Our target was a winged helix-turn-helix domain-containing protein from Streptosporangiaceae.

Target sequence: MSVGLDYDETRPKWRQVYAHVKERIRSGELPPRSKVSEHRLVAEYGVVRDTVRKALRALREDGYVYTEHGIGSFVAEENAWPDD

Starting antibody Fv, numbered sequentially along each chain: VH: EVQLQESGPSLVKPSQTLSLTCSVTGDSITSGLWSWIRKFPGNKLEYMGYIFDRGMTNYHPSLKSRISITRDTSKNQYYLQLNSVTTEDTATYYCASGSKRVWGAGTTVTVSS VL: DIVLTQSPATLSVTPGDSVSLSCRASQSVDERLHWYQQKSHESPRLLIKYGTKLESGIPSRFSGSGSGTDFTLSINSVETEDFGMYFCQQVSVLGTTFGGGTKLEIK

This is the structural model for those sequences.
């Protein structure tokens, strides 16, 4: 399945994936503590795995996602998100 | 608090372009997800699309060939353009914040000769 | 698209009655289901988010239950200001869709 983004060819795809996942988190489509799967994001966004990995790394660095080693990555609680 | 207000013509002729403005107060449109939604006669709702990030858009597949959502951040406004309208595009059009789940009151547009 | 089917289409009640409104999804949306109230010529107002969480400022007589495919909005002791349209919304990667609505009207 695909999200159907019209990617801007003048910007890296991972930044656009990052921006879109961030808004899914902020809108509540991806609720706190829900699992964020690398494989699912690859399928949803129609991009290669390295692109998703870069986007996920940025989401973790900004506090939208956390990783439980050996279990997976999850949406962080709202109080951990950066200010708008 | 955040408020959204739709504006534009109430009557558009078939084959023309429907153009609407959403004026946003109480929040900046430079962050968040800003949507257009319409309600047809008979109360069916359709999510048309949104603009986010630095102007990226996502559109409902059935509208993709004729919809455009744009924005002017200096005016804190975003816009809907729907090309080549028919009577089936008659609806009440809403703008809405996806991040805050707040809607405007809507504006009714009739497409008629 | 994920189809949301609301029932009943119309519910006629007397103030003070307690009611339940149904929203059923064609496939699981987990908890990604929100409930709105819309009165004539007004903006929709969010009542319940994530199937069960009451939005700040909404009276406690409103409650939501369910997950997956079956969701219920309950109003304990309907008040005169509660009459209007109620609709559900799901938000998923497959796109946002809405139910057809239930009209709550005075008997």
């Amino acid at each position: 399945m695909s999200v159907g983004l019209d990617y801007d060819e003048t910007r890296p795809k991972w930044r656009q994936v990052y921006a879109h996942v961030k808004e899914r988190i902020r809108s509540g489509e991806l609720p706190p503590r829900s699992k964020v799967s690398e494989h699912r994001l690859v399928a949803e966004y129609g991009v290669v795995r390295d692109t998703v990995r870069k986007a996920l790394r940025a989401l973790r660095e900004d506090g939208y996602v956390y990783t439980e080693h050996g279990i997976g990555s999850f949406v962080a609680e709202e109080n951990a998100w950066p200010d708008d | 608090e955040v408020q959204l207000q739709e504006s534009g013509p109430s009557l558009v002729k078939p084959s023309q372009t429907l153009s609407l403005t959403c004026s946003v107060t109480g929040d900046s449109i430079t962050s968040g997800l800003w949507s257009w939604i319409r309600k047809f006669p008979g109360n069916k709702l359709e999510y048309m699309g949104y603009i986010f990030d630095r102007g990226m858009t996502n559109y409902h597949p059935s509208l993709k060939s004729r919809i455009s959502i744009t924005r002017d951040t200096s005016k804190n406004q975003y816009y809907l353009q729907l090309n080549s309208v028919t009577t089936e595009d008659t609806a009440t059009y809403y703008c809405a914040s996806g991040s805050k789940r707040v809607w405007g009151a809507g504006t009714t547009v009739t497409v008629s000769s | 698209d994920i189809v949301l089917t609301q029932s009943p289409a119309t519910l006629s009640v007397t103030p003070g009655d307690s009611v339940s409104l149904s929203c059923r999804a064609s496939q699981s949306v987990d908890e990604r289901l929100h409930w709105y109230q819309q009165k004539s010529h007004e903006s929709p107002r969010l009542l319940i988010k994530y199937g069960t969480k009451l939005e700040s400022g909404i009276p406690s007589r409103f409650s939501g239950s369910g997950s997956g495919t079956d969701f219920t909005l309950s109003i304990n002791s309907v008040e005169t200001e509660d009459f209007g349209m109620y609709f559900c919304q799901q938000v998923s990667v497959l796109g946002t869709t809405f139910g057809g609505g239930t009209k709550l009207e005075i008997k």

Every structure and binding outcome here came from computation, and none was measured.

## Mutant 1

We began with light-chain Y50->G/V91->R, and judged against the starting design, its predicted hold on the target was looser. Y50, in CDR-L2, had rested against the target's loop residues G28 and P31, and V91, in CDR-L3, against E29. The mutant could not be placed reliably. Losing an aromatic ring or crowding in an arginine might each have mattered. The start remained our best so far, the incumbent.

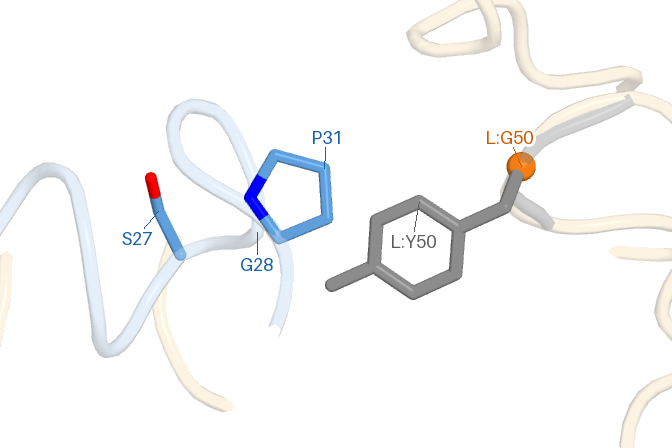
Light-chain Y50->G overlaid on the earlier pose near target S27, G28 and P31, with the old side chain gray, the new orange and target residues blue. Here and below, any dashes link polar atoms that lie close in one sampled model; the text goes by what most predictions agree on, which may be fewer bonds.

## Mutant 2

For heavy-chain M56->Q/light-chain V91->P, predicted binding was much higher. In CDR-H2, methionine had lain against target L5 and Q16. Glutamine kept the L5 contact and hydrogen-bonded to Q16, a natural pairing of amides. The proline sat against target G28, where valine had met E29. Meanwhile, heavy-chain R101 traded a backbone hydrogen bond with target S27 for a salt bridge to E78. We could not divide the credit, and both replacements entered the new incumbent.

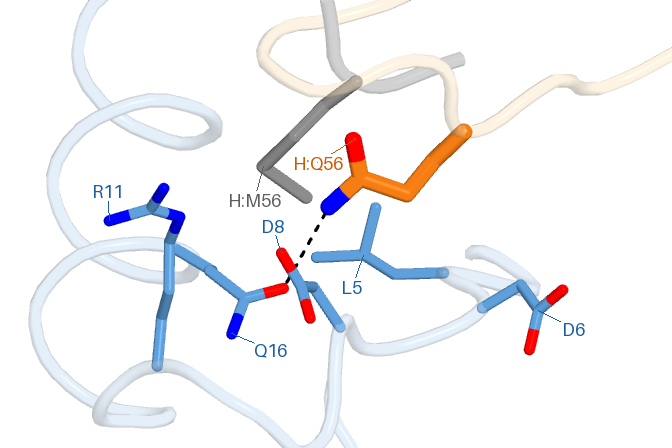
Heavy-chain M56->Q with target L5, D6, D8, R11 and Q16.

## Mutant 3

The heavy-chain R54->G/light-chain S92->N mutant was predicted to lose affinity. R54, in CDR-H2, had leaned on target R11 despite their shared positive charge. Glycine removed that repulsion but only grazed D8 and R11. Asparagine, in CDR-L3, made fuller contact with target E29 than serine had. Perhaps the arginine's packing was worth more than its charge cost. We kept the incumbent.

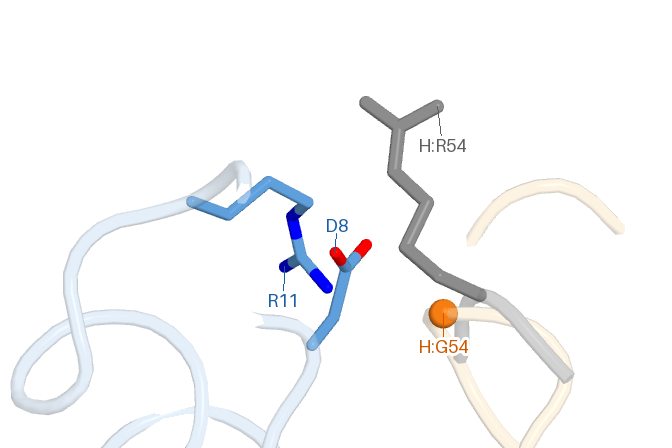
Heavy-chain R54->G with target D8 and R11.

## Mutant 4

Under heavy-chain R54->W/light-chain P91->Q, computed affinity moved sharply downward. The arginine had met target R11, and the proline G28, but no trustworthy arrangement emerged for their successors. A rigid indole at one site or a longer polar side chain at the other may have fitted poorly. Neither was retained.

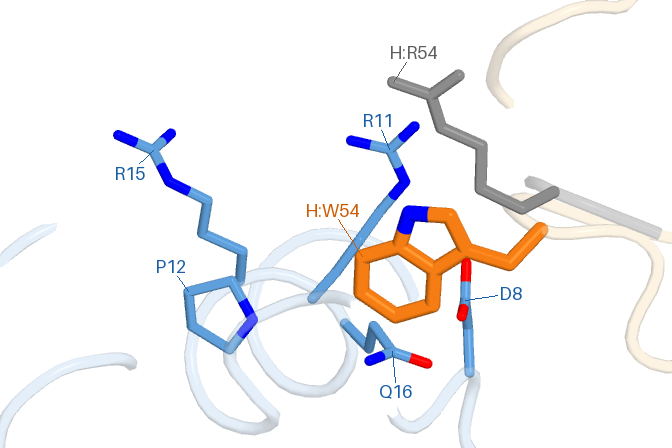
Heavy-chain R54->W overlaid on the earlier pose near target D8, R11, P12, R15 and Q16.

## Mutant 5

Judged against the incumbent, heavy-chain Q56->N/R101->Q had a looser modelled hold. Asparagine offered the same amide on a side chain one carbon shorter, and it lost both the packing on target L5 and the hydrogen bond to Q16. In CDR-H3, glutamine hydrogen-bonded to the backbone of target R26 and S27 but could not reproduce arginine's salt bridge to E78, although light-chain K53 picked one up. Reach and charge both plausibly mattered, and the incumbent stayed.

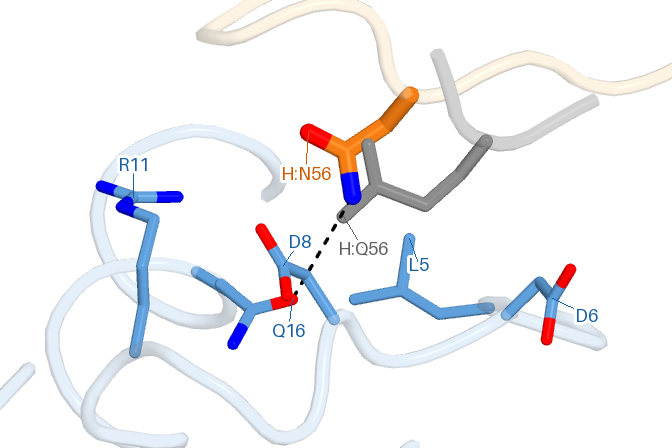
Heavy-chain Q56->N with target L5, D6, D8, R11 and Q16.

## Mutant 6

For light-chain Y50->A/S92->R, predicted binding was far lower. In the incumbent, the tyrosine spread across target G28, P31, P32 and E78 and hydrogen-bonded to E78. Alanine merely brushed P31. The new arginine settled against target E29, but without a salt bridge. Aromatic rings pack well on prolines, so the missing ring was a likely cause, consistent with the earlier glycine mutant. We discarded the pair.

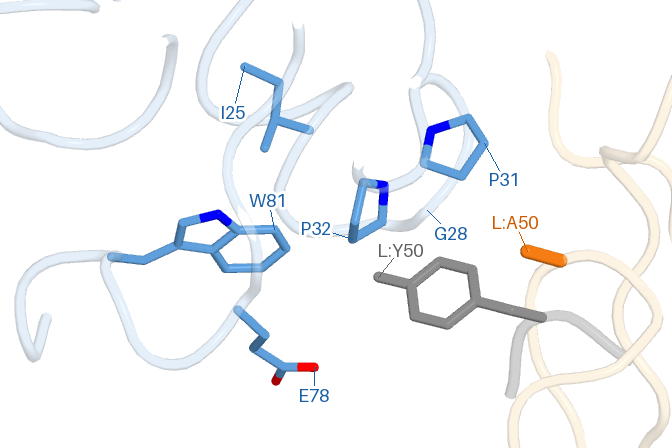
Light-chain Y50->A with target I25, G28, P31, P32, E78 and W81.

## Mutant 7

The heavy-chain L33->T/R54->Y mutant was expected to lose a great deal of affinity. In CDR-H1, threonine kept leucine's contact with E23 on the target helix and added a hydrogen bond. Tyrosine lay against target R11 and R15, free of the charge repulsion. Those changes looked attractive, yet packing was lost elsewhere: heavy-chain Q56 on target L5, heavy-chain S99 on E23, and light-chain Y50 on E78. Local gains may have unsettled the wider fit, and the incumbent stood.

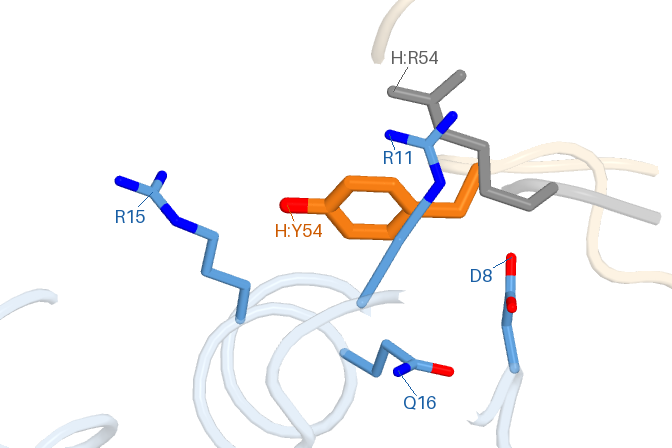
Heavy-chain R54->Y with target D8, R11, R15 and Q16.

## Mutant 8

Under heavy-chain D53->E/light-chain L33->F, predicted affinity moved upward. The replaced residues offered little explanation. In CDR-H2, aspartate had only skimmed target Q16, and glutamate came near the similarly charged E23. The CDR-L1 position made no stable target contact with either side chain. The benefit may have been indirect: heavy-chain L33 gained a backbone hydrogen bond to target E23, heavy-chain R54 reached D8, and light-chain V93 regained contact with V3. This mutant became the incumbent.

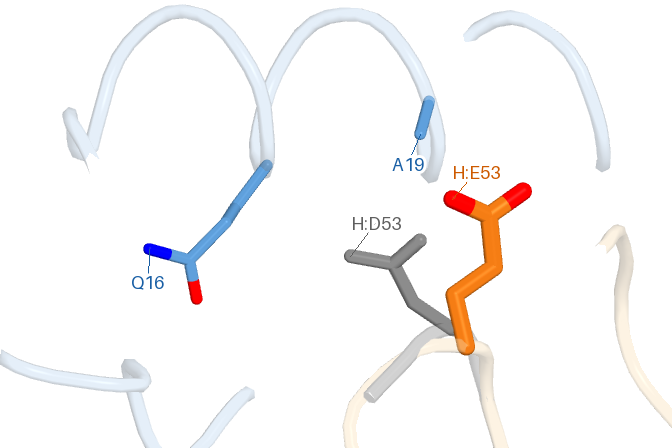
Heavy-chain D53->E with target Q16 and A19.

## Mutant 9

Judged against that incumbent, the predicted hold of heavy-chain S31->K/F52->L was much looser. Position 31, in CDR-H1, had no lasting target contact before or after. In CDR-H2, phenylalanine had spanned target L5, A19, H20 and E23, whereas leucine reached only H20 and E23. Heavy-chain R54 also lost its salt bridge to target D8, though heavy-chain E53 gained one to K22. The broad ring probably covered this partly hydrophobic patch better. We kept neither replacement.

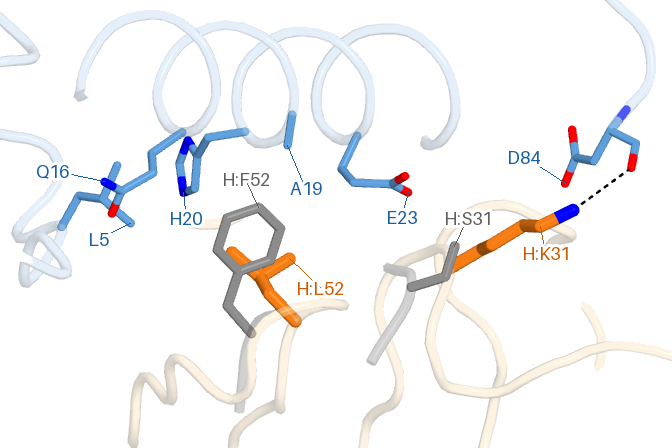
Heavy-chain F52->L/S31->K with target L5, Q16, A19, H20, E23 and D84.

## Mutant 10

For light-chain R32->L/V93->I, computed binding was lower. In CDR-L1, arginine had covered target E29 and P31, while leucine kept only E29. In CDR-L3, isoleucine preserved valine's contacts with target H20 and R24 and its backbone hydrogen bond to E29, but exchanged V3 for E23. The binder also shifted on the target, taking heavy-chain F52 off L5. Even one extra carbon may have disturbed the seating, though the arginine's loss could equally have done so. The incumbent remained.

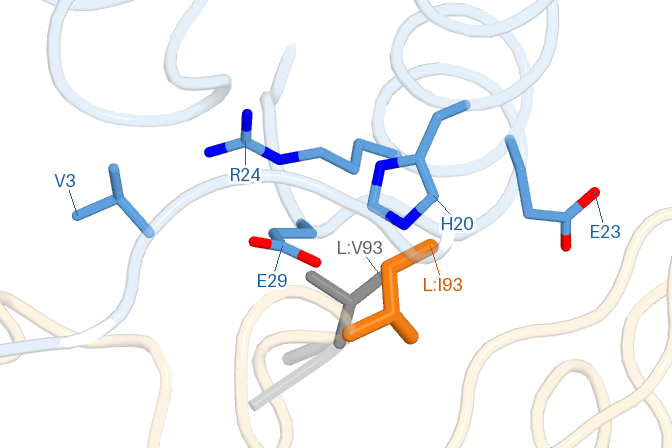
Light-chain V93->I with target V3, H20, E23, R24 and E29.

## Mutant 11

The heavy-chain L33->F/light-chain E31->D mutant was predicted to give up affinity. Phenylalanine lay against target H20 and E23, but the backbone hydrogen bond that leucine had made to E23 was no longer seen. In CDR-L1, aspartate touched target P31 just as glutamate had. That made the heavy-chain replacement the likelier cause, without proving it. We carried neither forward.

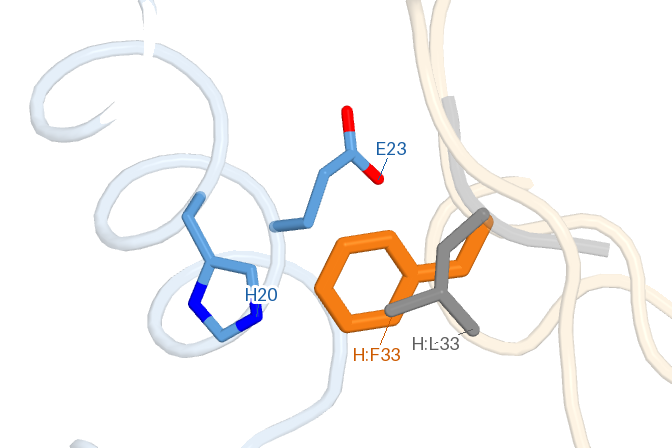
Heavy-chain L33->F with target H20 and E23.

## Mutant 12

Under heavy-chain L33->G/light-chain V93->L, modelled affinity moved steeply downward. Glycine hardly reached target E23, giving up leucine's packing and backbone hydrogen bond. The new light-chain leucine held on to target H20, R24 and E29 but lost V3. Nearby, heavy-chain Y50 switched its hydrogen bond from target H20 to E23. Removing a side chain beside the helix may have let its neighbours rearrange, and the incumbent was unchanged.

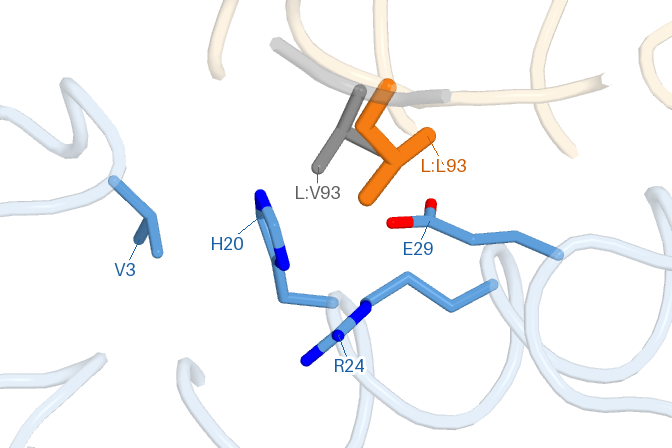
Light-chain V93->L with target V3, H20, R24 and E29.

## Mutant 13

Judged against the incumbent, heavy-chain S99->R/light-chain R32->N had a far looser predicted hold. The small CDR-H3 serine had hydrogen-bonded to target E23 and nestled against R26, while the light-chain arginine had covered E29 and P31. No dependable complex was obtained. Arginine might have paired with target E23, but it would also have brought bulk and positive charge beside R26. We set both replacements aside.

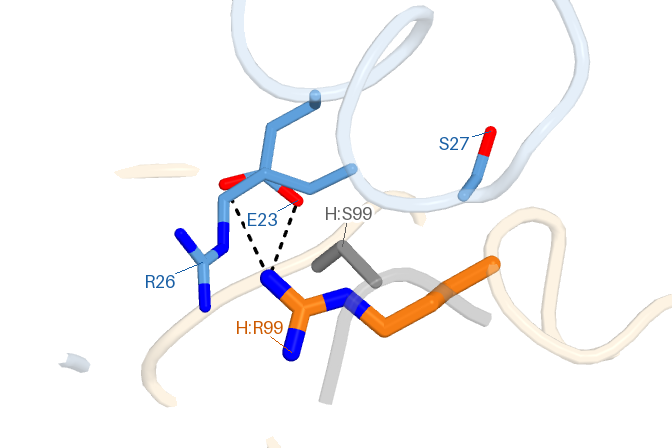
Heavy-chain S99->R overlaid on the earlier pose near target E23, R26 and S27.

## Mutant 14

For heavy-chain L33->Y/light-chain P91->F, expected binding was much lower. Aromatic rings replaced the leucine against target E23 and the proline against G28 and E29. The mutant's position was too uncertain for us to read new contacts. Crowding was plausible, particularly at light-chain 91, where arginine and glutamine had also accompanied unreliable models. The incumbent stayed.

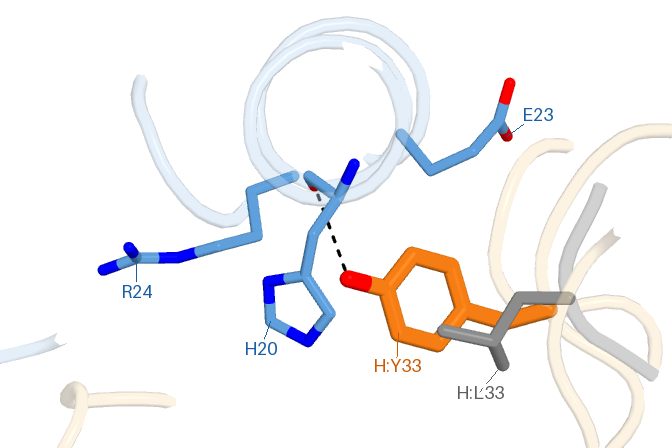
Heavy-chain L33->Y overlaid on the earlier pose near target H20, E23 and R24.

## Mutant 15

The heavy-chain S31->K/G98->F mutant was predicted to gain affinity. Lysine again made no persistent target contact, and the CDR-H3 phenylalanine, like glycine before it, only grazed target R26 and S27. Some packing even disappeared, including light-chain E31 on target P31 and light-chain V93 on V3. The contacts did not explain the gain. Lysine's presence here did strengthen the suspicion that F52->L had caused the ninth mutant's decline. We kept both replacements.

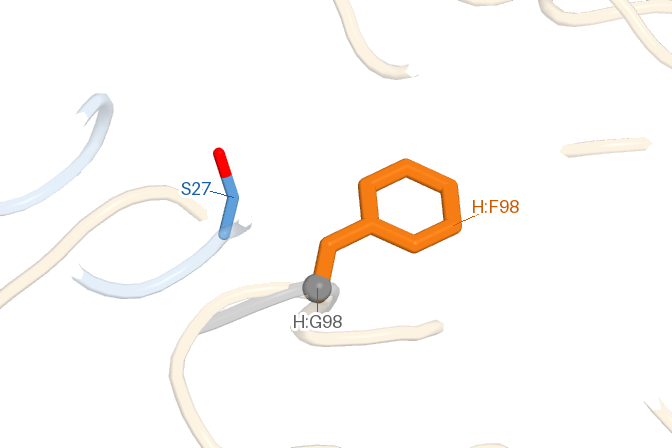
Heavy-chain G98->F with target S27.

## What the predictions favored

That mutant was the best overall, with a confidently modelled interface and predicted binding far above the start. It carried heavy-chain S31->K/D53->E/M56->Q/G98->F and light-chain L33->F/V91->P.

Final sequence: VH: EVQLQESGPSLVKPSQTLSLTCSVTGDSITKGLWSWIRKFPGNKLEYMGYIFERGQTNYHPSLKSRISITRDTSKNQYYLQLNSVTTEDTATYYCASFSKRVWGAGTTVTVSS VL: DIVLTQSPATLSVTPGDSVSLSCRASQSVDERFHWYQQKSHESPRLLIKYGTKLESGIPSRFSGSGSGTDFTLSINSVETEDFGMYFCQQPSVLGTTFGGGTKLEIK

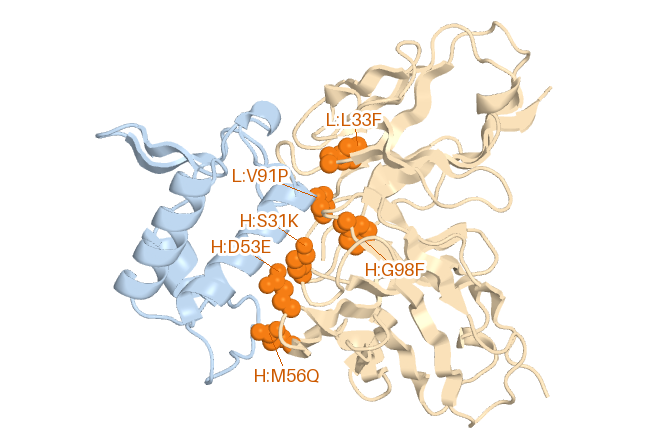
The final complex, with the target pale blue, the binder pale orange and side chains differing from the start as orange spheres.

Because replacements came in pairs, each preference remained an inference. Along the target helix from Q16 to S27, the predictions favored a heavy chain with a medium-sized aliphatic L33 and a small hydrogen-bonding S99 at E23, an aromatic F52 over A19 and H20, and a Q56 long enough to reach Q16. They also favored positive heavy-chain side chains facing the target's acidic residues: R54 at D8, R101 at E78 and the untested K100 at D84.

Around the target loop from G28 to P32, they favored a light chain with an aromatic Y50 on the prolines, a long R32 across E29 and P31, and compact residues at P91 and V93.

The changes to avoid, on these predictions, were stripping the ring from heavy-chain F52 or light-chain Y50, shortening heavy-chain Q56, and adding bulk at heavy-chain S99 or light-chain P91 and V93. Every mutant replacing heavy-chain L33 or R54 also fared worse, even when it added a hydrogen bond or relieved a repulsion.